The target is a GIY-YIG domain-containing protein from Eubacteriales.

Target sequence: MGSRNEIRAEKEWEDMNYTYILKCSDETLYTGWTNDLEKRINAHNAGKGAKYTKNRRPVELAYYEEFATKEEAMSREYAIKQLTRRKKEELIKKGHPGIQFGT

Starting binder sequence: ESPVELLRKYRVKHLPLDLRRIKGEYYMFAMVIFQVSKTNWKVERFKFNLNSKKQLKEFIEFIKVYREVIKAQQ

A model of the two together, with the target as the first chain:
């Protein structure tokens, strides 16, 4: 009972969408969107993610942004894809716009 | 596994925190992104009600341990 209620509450607050950048094994960058970061990153590393990343495994999550809607995440994905490599690297260096505890 | 145990178990890559007010109470949402292995990643989500004395204490301990872990990963 309690854990089922906790799971529902968490899902209601975790219905987020993500735009992300992966760093591939050849140092190239791949941009995508997903509603499930864990599943998507692991799919890329299993060769089930995208044609581009299949031969460039392993991939690492380098950057992401959160959005309430799929449409926002897809729009941001398109915008990031238009950026130069240097601009993408600037996003990665600055990190997520929220509070970050990284190296 | 508890939030602290997970922090000590895997390599933490990202820990975004998001403060939200829901029905008059303040919650800290933590999304912890781990690299379990070269090819395997894990995302865990934790929620701390900051109006709860117990959960606030748990959150403070969680952040304390996170800072220790990332320092050790340097």

All structures and effects on binding are computed, reflecting a prediction model's judgment of the interface rather than any measurement.

## Design 1: N40→K/V43→I/I63→K

In strand 3 of the starting binder, our first template, N40 grazes target N42, while V43 rests against target E38 and hydrogen-bonds to it through the backbone. I63, in helix 2, has no stable contact. The mutations are predicted to strengthen binding, and this design becomes the template. I43 additionally reaches target L37, K40 and K63 touch the target only lightly, and binder H14 settles against target L61. Extra hydrophobic contact may help, but no single mutation can be credited.

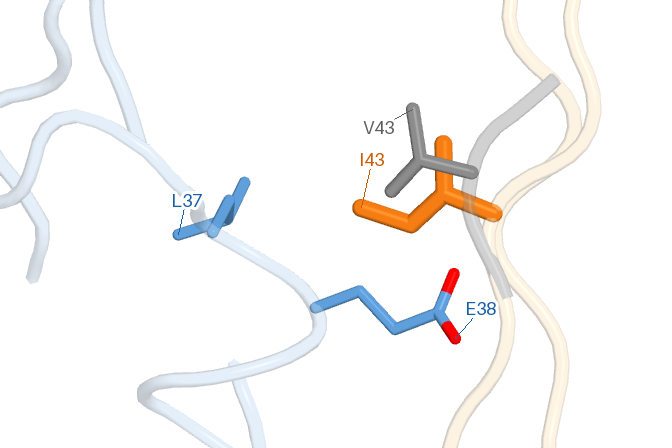
V43→I, with the old side chain gray, the new one orange, and target L37 and E38 blue. Throughout, dashed lines are the polar contacts of just the one model drawn; the text follows the consensus of the predictions, so the two can differ.

## Design 2: R20→G/I33→A

R20, in strand 1, touches target A9 near the like-charged R8; I33, in strand 2, lies against target L61 and Y64. The design ranks lower and is discarded. G20 makes no lasting contact, and A33 only brushes L61. Lost hydrophobic packing could be responsible, as could a flexible glycine within a strand.

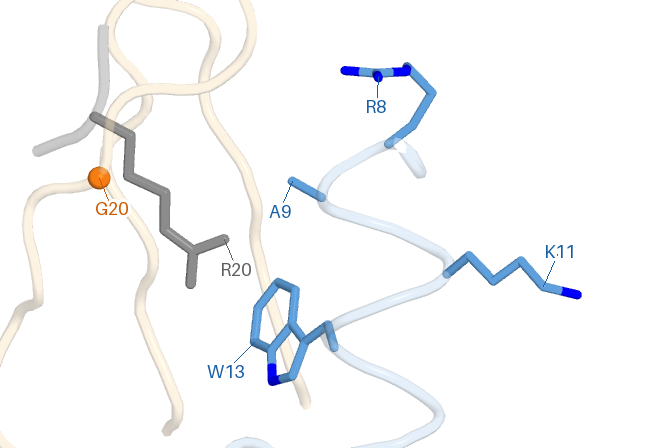
R20→G beside target R8, A9, K11 and W13.

## Design 3: R45→F

From strand 3, R45 leans on target W13 and hydrogen-bonds to target Y18. With phenylalanine, predicted affinity is lower, so the template stands. The ring merely skims target E14 and Y18. Arginine probably fits because it offers both a long stem for packing and a tip that donates hydrogen bonds.

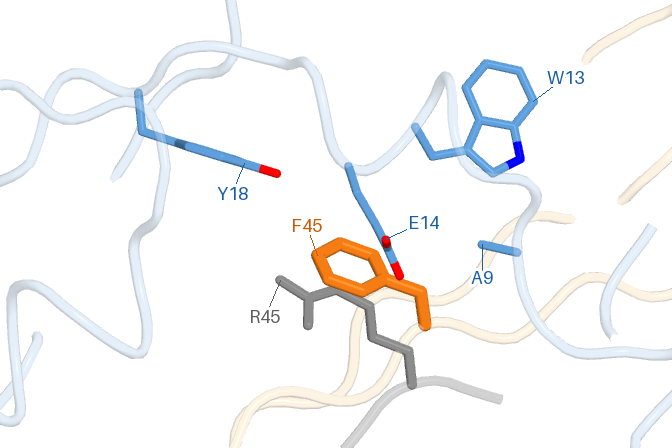
R45→F with target A9, W13, E14 and Y18.

## Design 4: P16→R

P16, in strand 1, sits against target Y64 and H96. Arginine here ranks higher and joins the template. It forms a salt bridge with target E66 and both touches and hydrogen-bonds to H96, while binder I22 and K23 gain contact with target N5. Pairing with the acidic E66 is a likely benefit, and removing proline may also suit the strand.

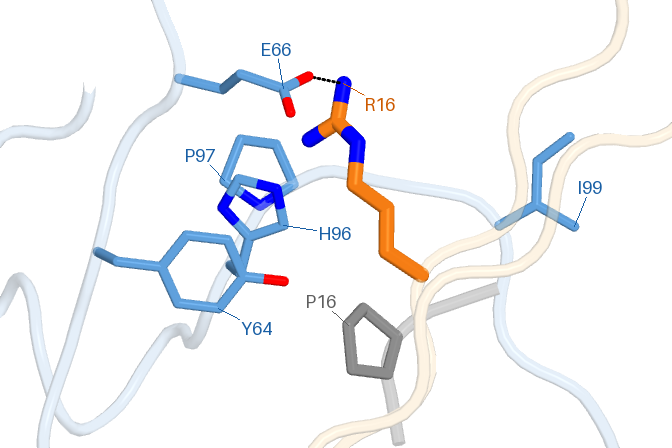
P16→R among target Y64, E66 and H96.

## Design 5: L15→F/I43→T/R45→W

L15, in strand 1, contacts target F101. In strand 3, I43 meets target L37 and E38, and R45 engages target W13 and Y18. Predicted affinity is far lower, and the template is kept. The binder cannot be placed reliably, so its new contacts are unknown. Losing R45 may contribute, as in design 3.

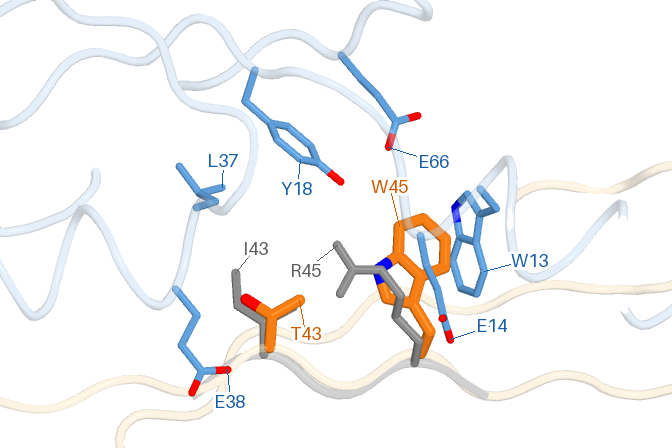
R45→W and I43→T laid onto the template's pose, near target W13, Y18, L37 and E38.

## Design 6: W41→Y/K63→I

W41, in strand 3, covers target I41, E60 and L61, while K63, in helix 2, touches target F101. The ranking is about the same, and neither mutation is adopted. Y41 retains I41, L61 and a backbone hydrogen bond to target N42, and adds a hydrogen bond to the L61 backbone. I63 loses F101. Another large aromatic residue thus appears able to serve at position 41.

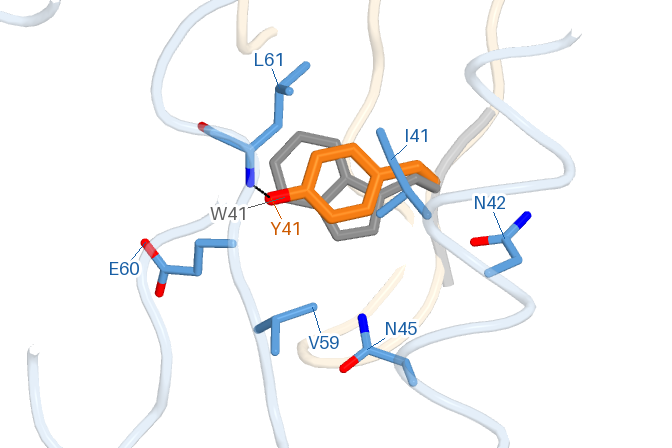
W41→Y against target I41, N42, E60 and L61.

## Design 7: I33→M

Here the only change is to I33, which presses on target L61 and Y64 from strand 2. The mutation is predicted to weaken binding greatly and is dropped. M33 touches the same residues, so its contacts do not explain the loss, although some binder contacts with target I99 and F101 disappear. Perhaps the stiffer, β-branched isoleucine supports the strand better.

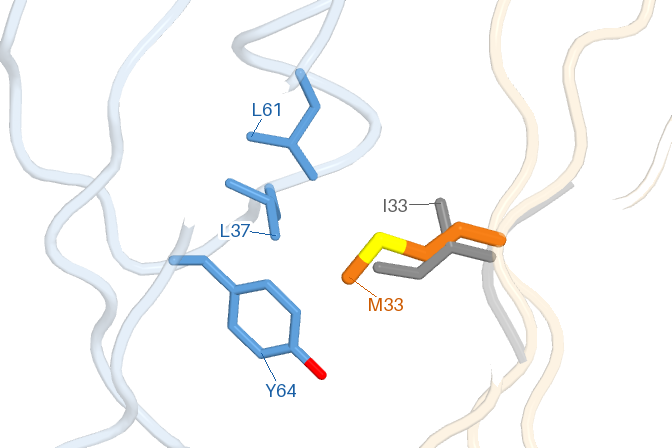
I33→M near target L37, L61 and Y64.

## Design 8: L56→K/R67→Y

Both positions lie in helix 2, where L56 has no stable target contact and R67 touches target F101 and G102. Predicted affinity hardly moves, and the template stays. Neither new residue holds a contact with the target, suggesting that those of R67 are dispensable.

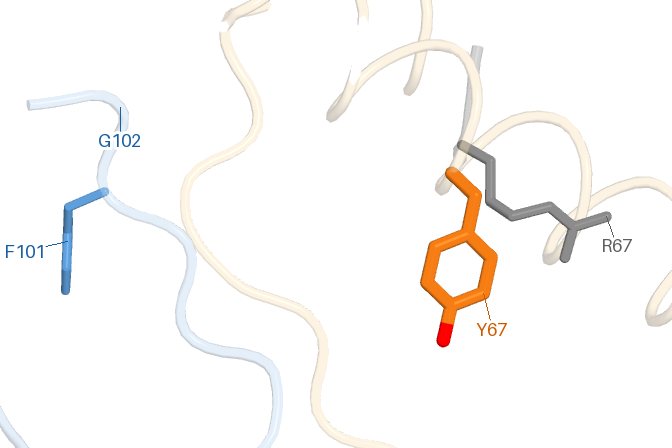
R67→Y with target F101 and G102.

## Design 9: I33→M/W41→K/Y66→E

The strand residues I33 and W41 together cover target I41, E60, L61 and Y64, and Y66, in helix 2, rests on target F101. This design ranks far lower and is set aside. The binder shifts: M33 trades Y64 for target I41, K41 forms a salt bridge with E60, and binder E66 has no lasting contact. I33→M was already costly alone, so the other mutations' effects are uncertain, but the new salt bridge evidently does not compensate.

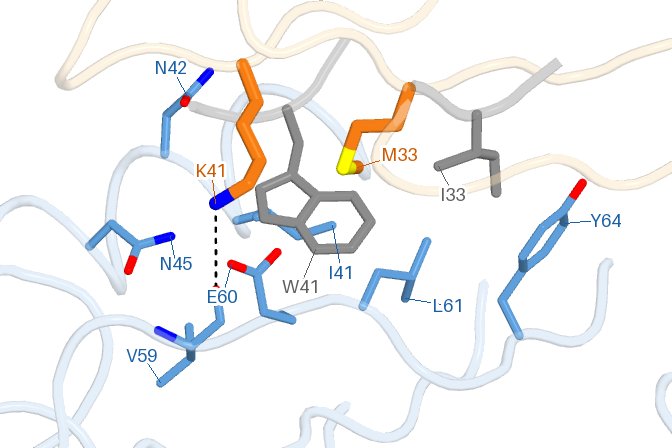
W41→K and I33→M with target I41, E60, L61 and Y64.

## Design 10: L15→V/K63→E

L15 in strand 1 and K63 in helix 2 both contact target F101. Binding is predicted to be essentially unchanged, so the template remains. V15 only grazes target G98, I99 and Q100, and E63 loses touch with the target. Neither original contact seems essential.

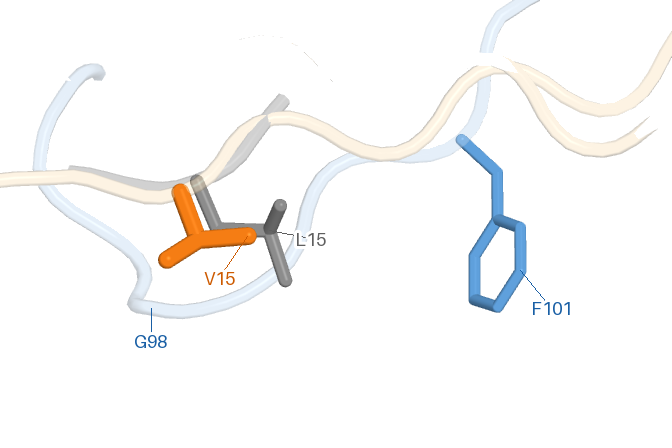
L15→V beside target G98 and F101.

## Design 11: L15→I/R45→I

L15, in strand 1, adjoins target F101, and R45, in strand 3, spans target W13 and Y18. The pair of mutations is predicted to weaken binding and is not kept. I15 preserves the F101 contact, and I45 still meets W13 but cannot hydrogen-bond to Y18. Together with design 3, this suggests that hydrophobic contact alone is insufficient at position 45.

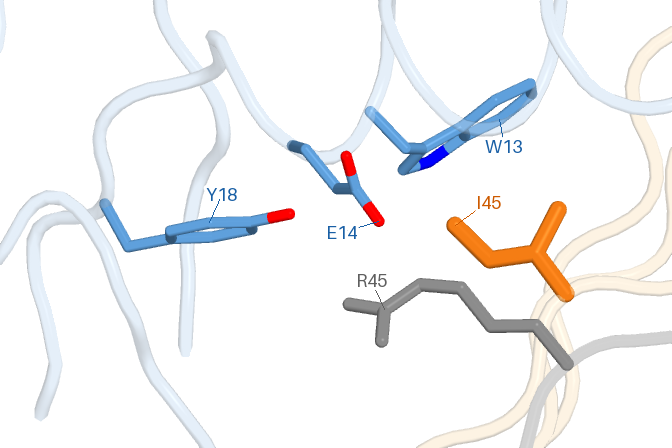
R45→I near target W13, E14 and Y18.

## Design 12: K63→R

K63 reaches from helix 2 to target F101. The arginine variant ranks about level with the template, which is retained. R63 also lies against F101, as is reasonable for another long, basic side chain. Binder R16 loses its hydrogen bond to target H96, apparently at little cost.

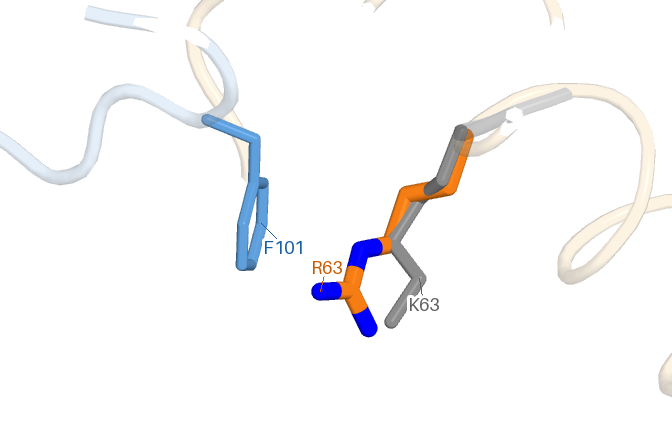
K63→R next to target F101.

## Design 13: H14→F/I43→V

H14, in strand 1, has no stable contact in the current template, while I43, in strand 3, touches target L37 and E38. Predicted affinity is higher, making this the new template. F14 lies across target L61, A62 and Y64; V43, the starting residue, gives up L37 but keeps E38. The phenyl ring plausibly helps by covering more of the hydrophobic patch that binder I33 occupies, though it is not tested alone.

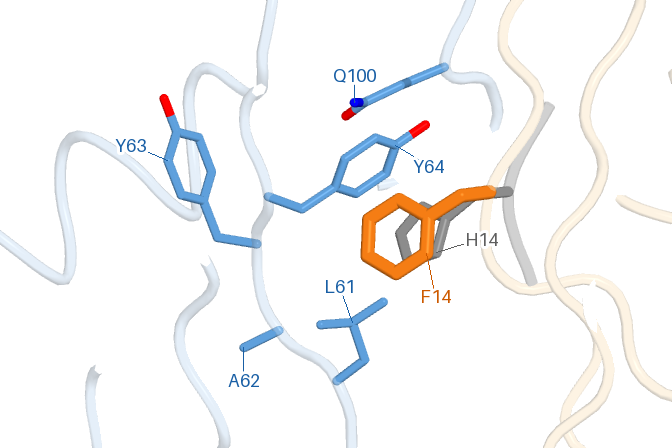
H14→F with target L61, A62, Y63 and Y64.

## Design 14: F14→D/V43→L/I70→A

F14, in strand 1, covers target L61, A62 and Y64, and V43, in strand 3, meets target E38. I70, in helix 2, has no regular target partner. The design ranks far lower and is discarded. D14 replaces the ring's packing with a hydrogen bond to Y64, L43 adds target L37, and A70 remains unengaged. A charge on the hydrophobic patch is a likely penalty, and leucine may suit the strand less than valine.

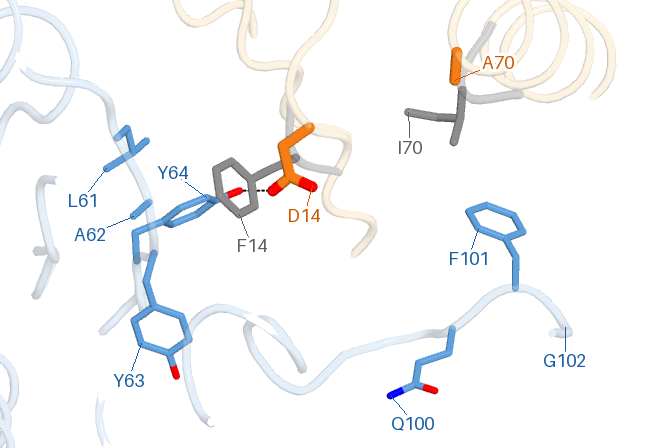
F14→D and I70→A with target L61, A62, Y64 and F101.

## Design 15: I22→V/K23→I/I70→M

I22, in strand 1, touches target N5 and E6, and the adjacent loop residue K23 touches target M1 and N5. I70, in helix 2, lacks a stable contact. Predicted affinity is similar, and the template holds. V22 and I23 keep only N5, and M70 gains nothing, so this edge of the interface appears tolerant.

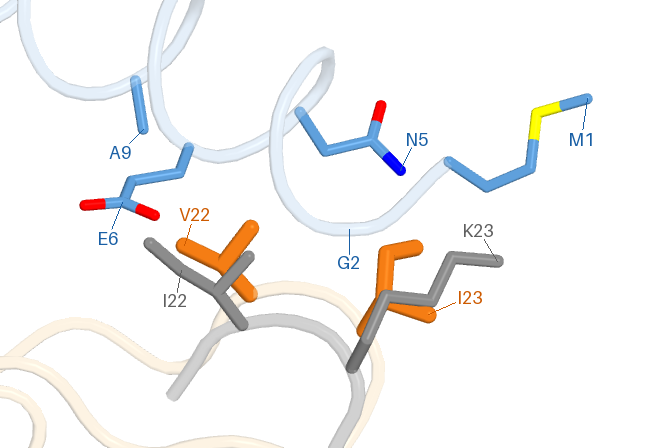
I22→V and K23→I near target M1, N5 and E6.

## Design 16: V43→Y/K47→R

In strand 3, V43 contacts target E38, and K47 forms salt bridges with target E6 and E10. The mutations are predicted to weaken binding sharply, and neither is kept. Y43 adds packing and a hydrogen bond with target Y18, but R47 retains only E10, and binder Y27 and F29 lose their packing against E6 and E10, respectively. The bulkier side chains may disturb the fit along that target helix.

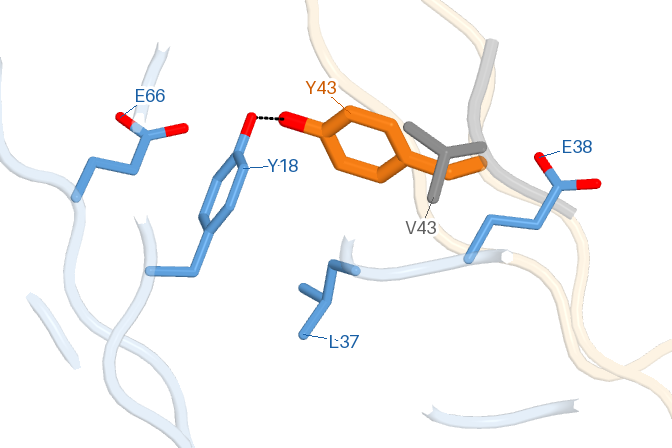
V43→Y among target Y18, L37, E38 and E66.

## Design 17: L15→N/Y27→R/V43→N

L15, in strand 1, now only skims target I99, Q100 and F101. Y27, in strand 2, touches and hydrogen-bonds to target E6, and V43, in strand 3, rests on target E38. Predicted affinity is far lower, leaving the template in place. N15 makes only glancing contacts, R27 loses E6, and N43 keeps the backbone hydrogen bond without the packing. Binder K47 also loses its salt bridge to E6. The losses at E6 and E38 may both matter.

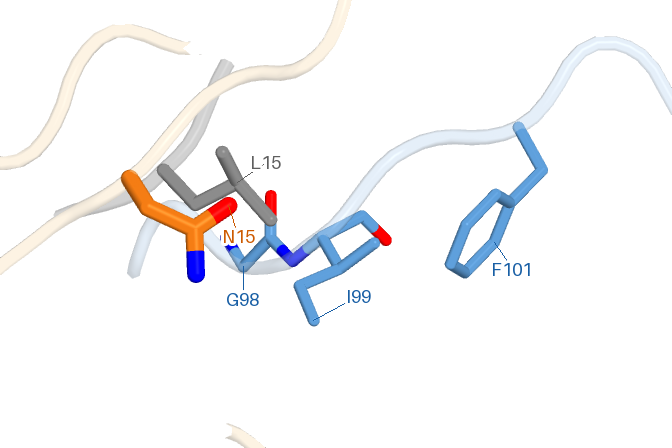
L15→N beside target G98, I99 and F101.

## What this target wants from a binder

Design 13 is the best overall and ranks far higher than the start. It carries H14→F/P16→R/N40→K/I63→K, with position 43 back at valine.

Final sequence: ESPVELLRKYRVKFLRLDLRRIKGEYYMFAMVIFQVSKTKWKVERFKFNLNSKKQLKEFIEFKKVYREVIKAQQ

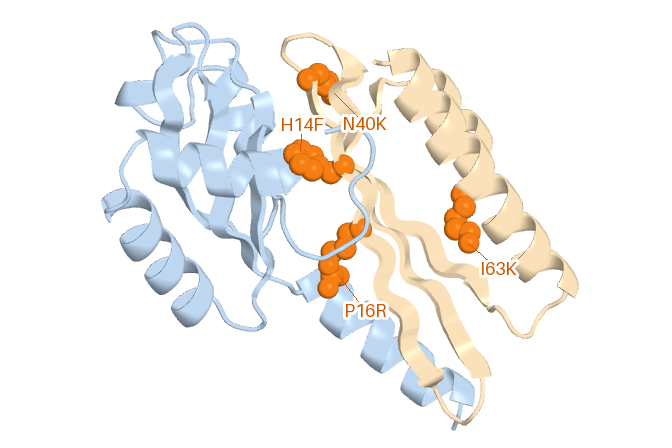
The final complex, with the target pale blue, the binder pale orange, and side chains that differ from the start as orange spheres.

The predictions favor a binder whose strands cover target I41, L61 and Y64 with hydrophobic side chains: phenylalanine at position 14, isoleucine at 33, and tryptophan or tyrosine at 41. Shape seems to matter, since even methionine at 33 ranks far lower. At binder position 43, valine and isoleucine appear in the favored designs; threonine, asparagine, leucine and tyrosine appear only in much lower-ranked ones, always alongside other mutations.

Around this core, the predictions favor matched polar partners: binder R16 with target E66, binder R45 with target W13 and Y18, and, less certainly, binder Y27 and K47 with the acidic helix bearing target E6 and E10. Binder positions 22, 23, 56, 63 and 67 seem more forgiving. The changes to avoid, by these predictions, are shrinking or reshaping I33, making position 45 hydrophobic, and probably placing charges on the hydrophobic patch.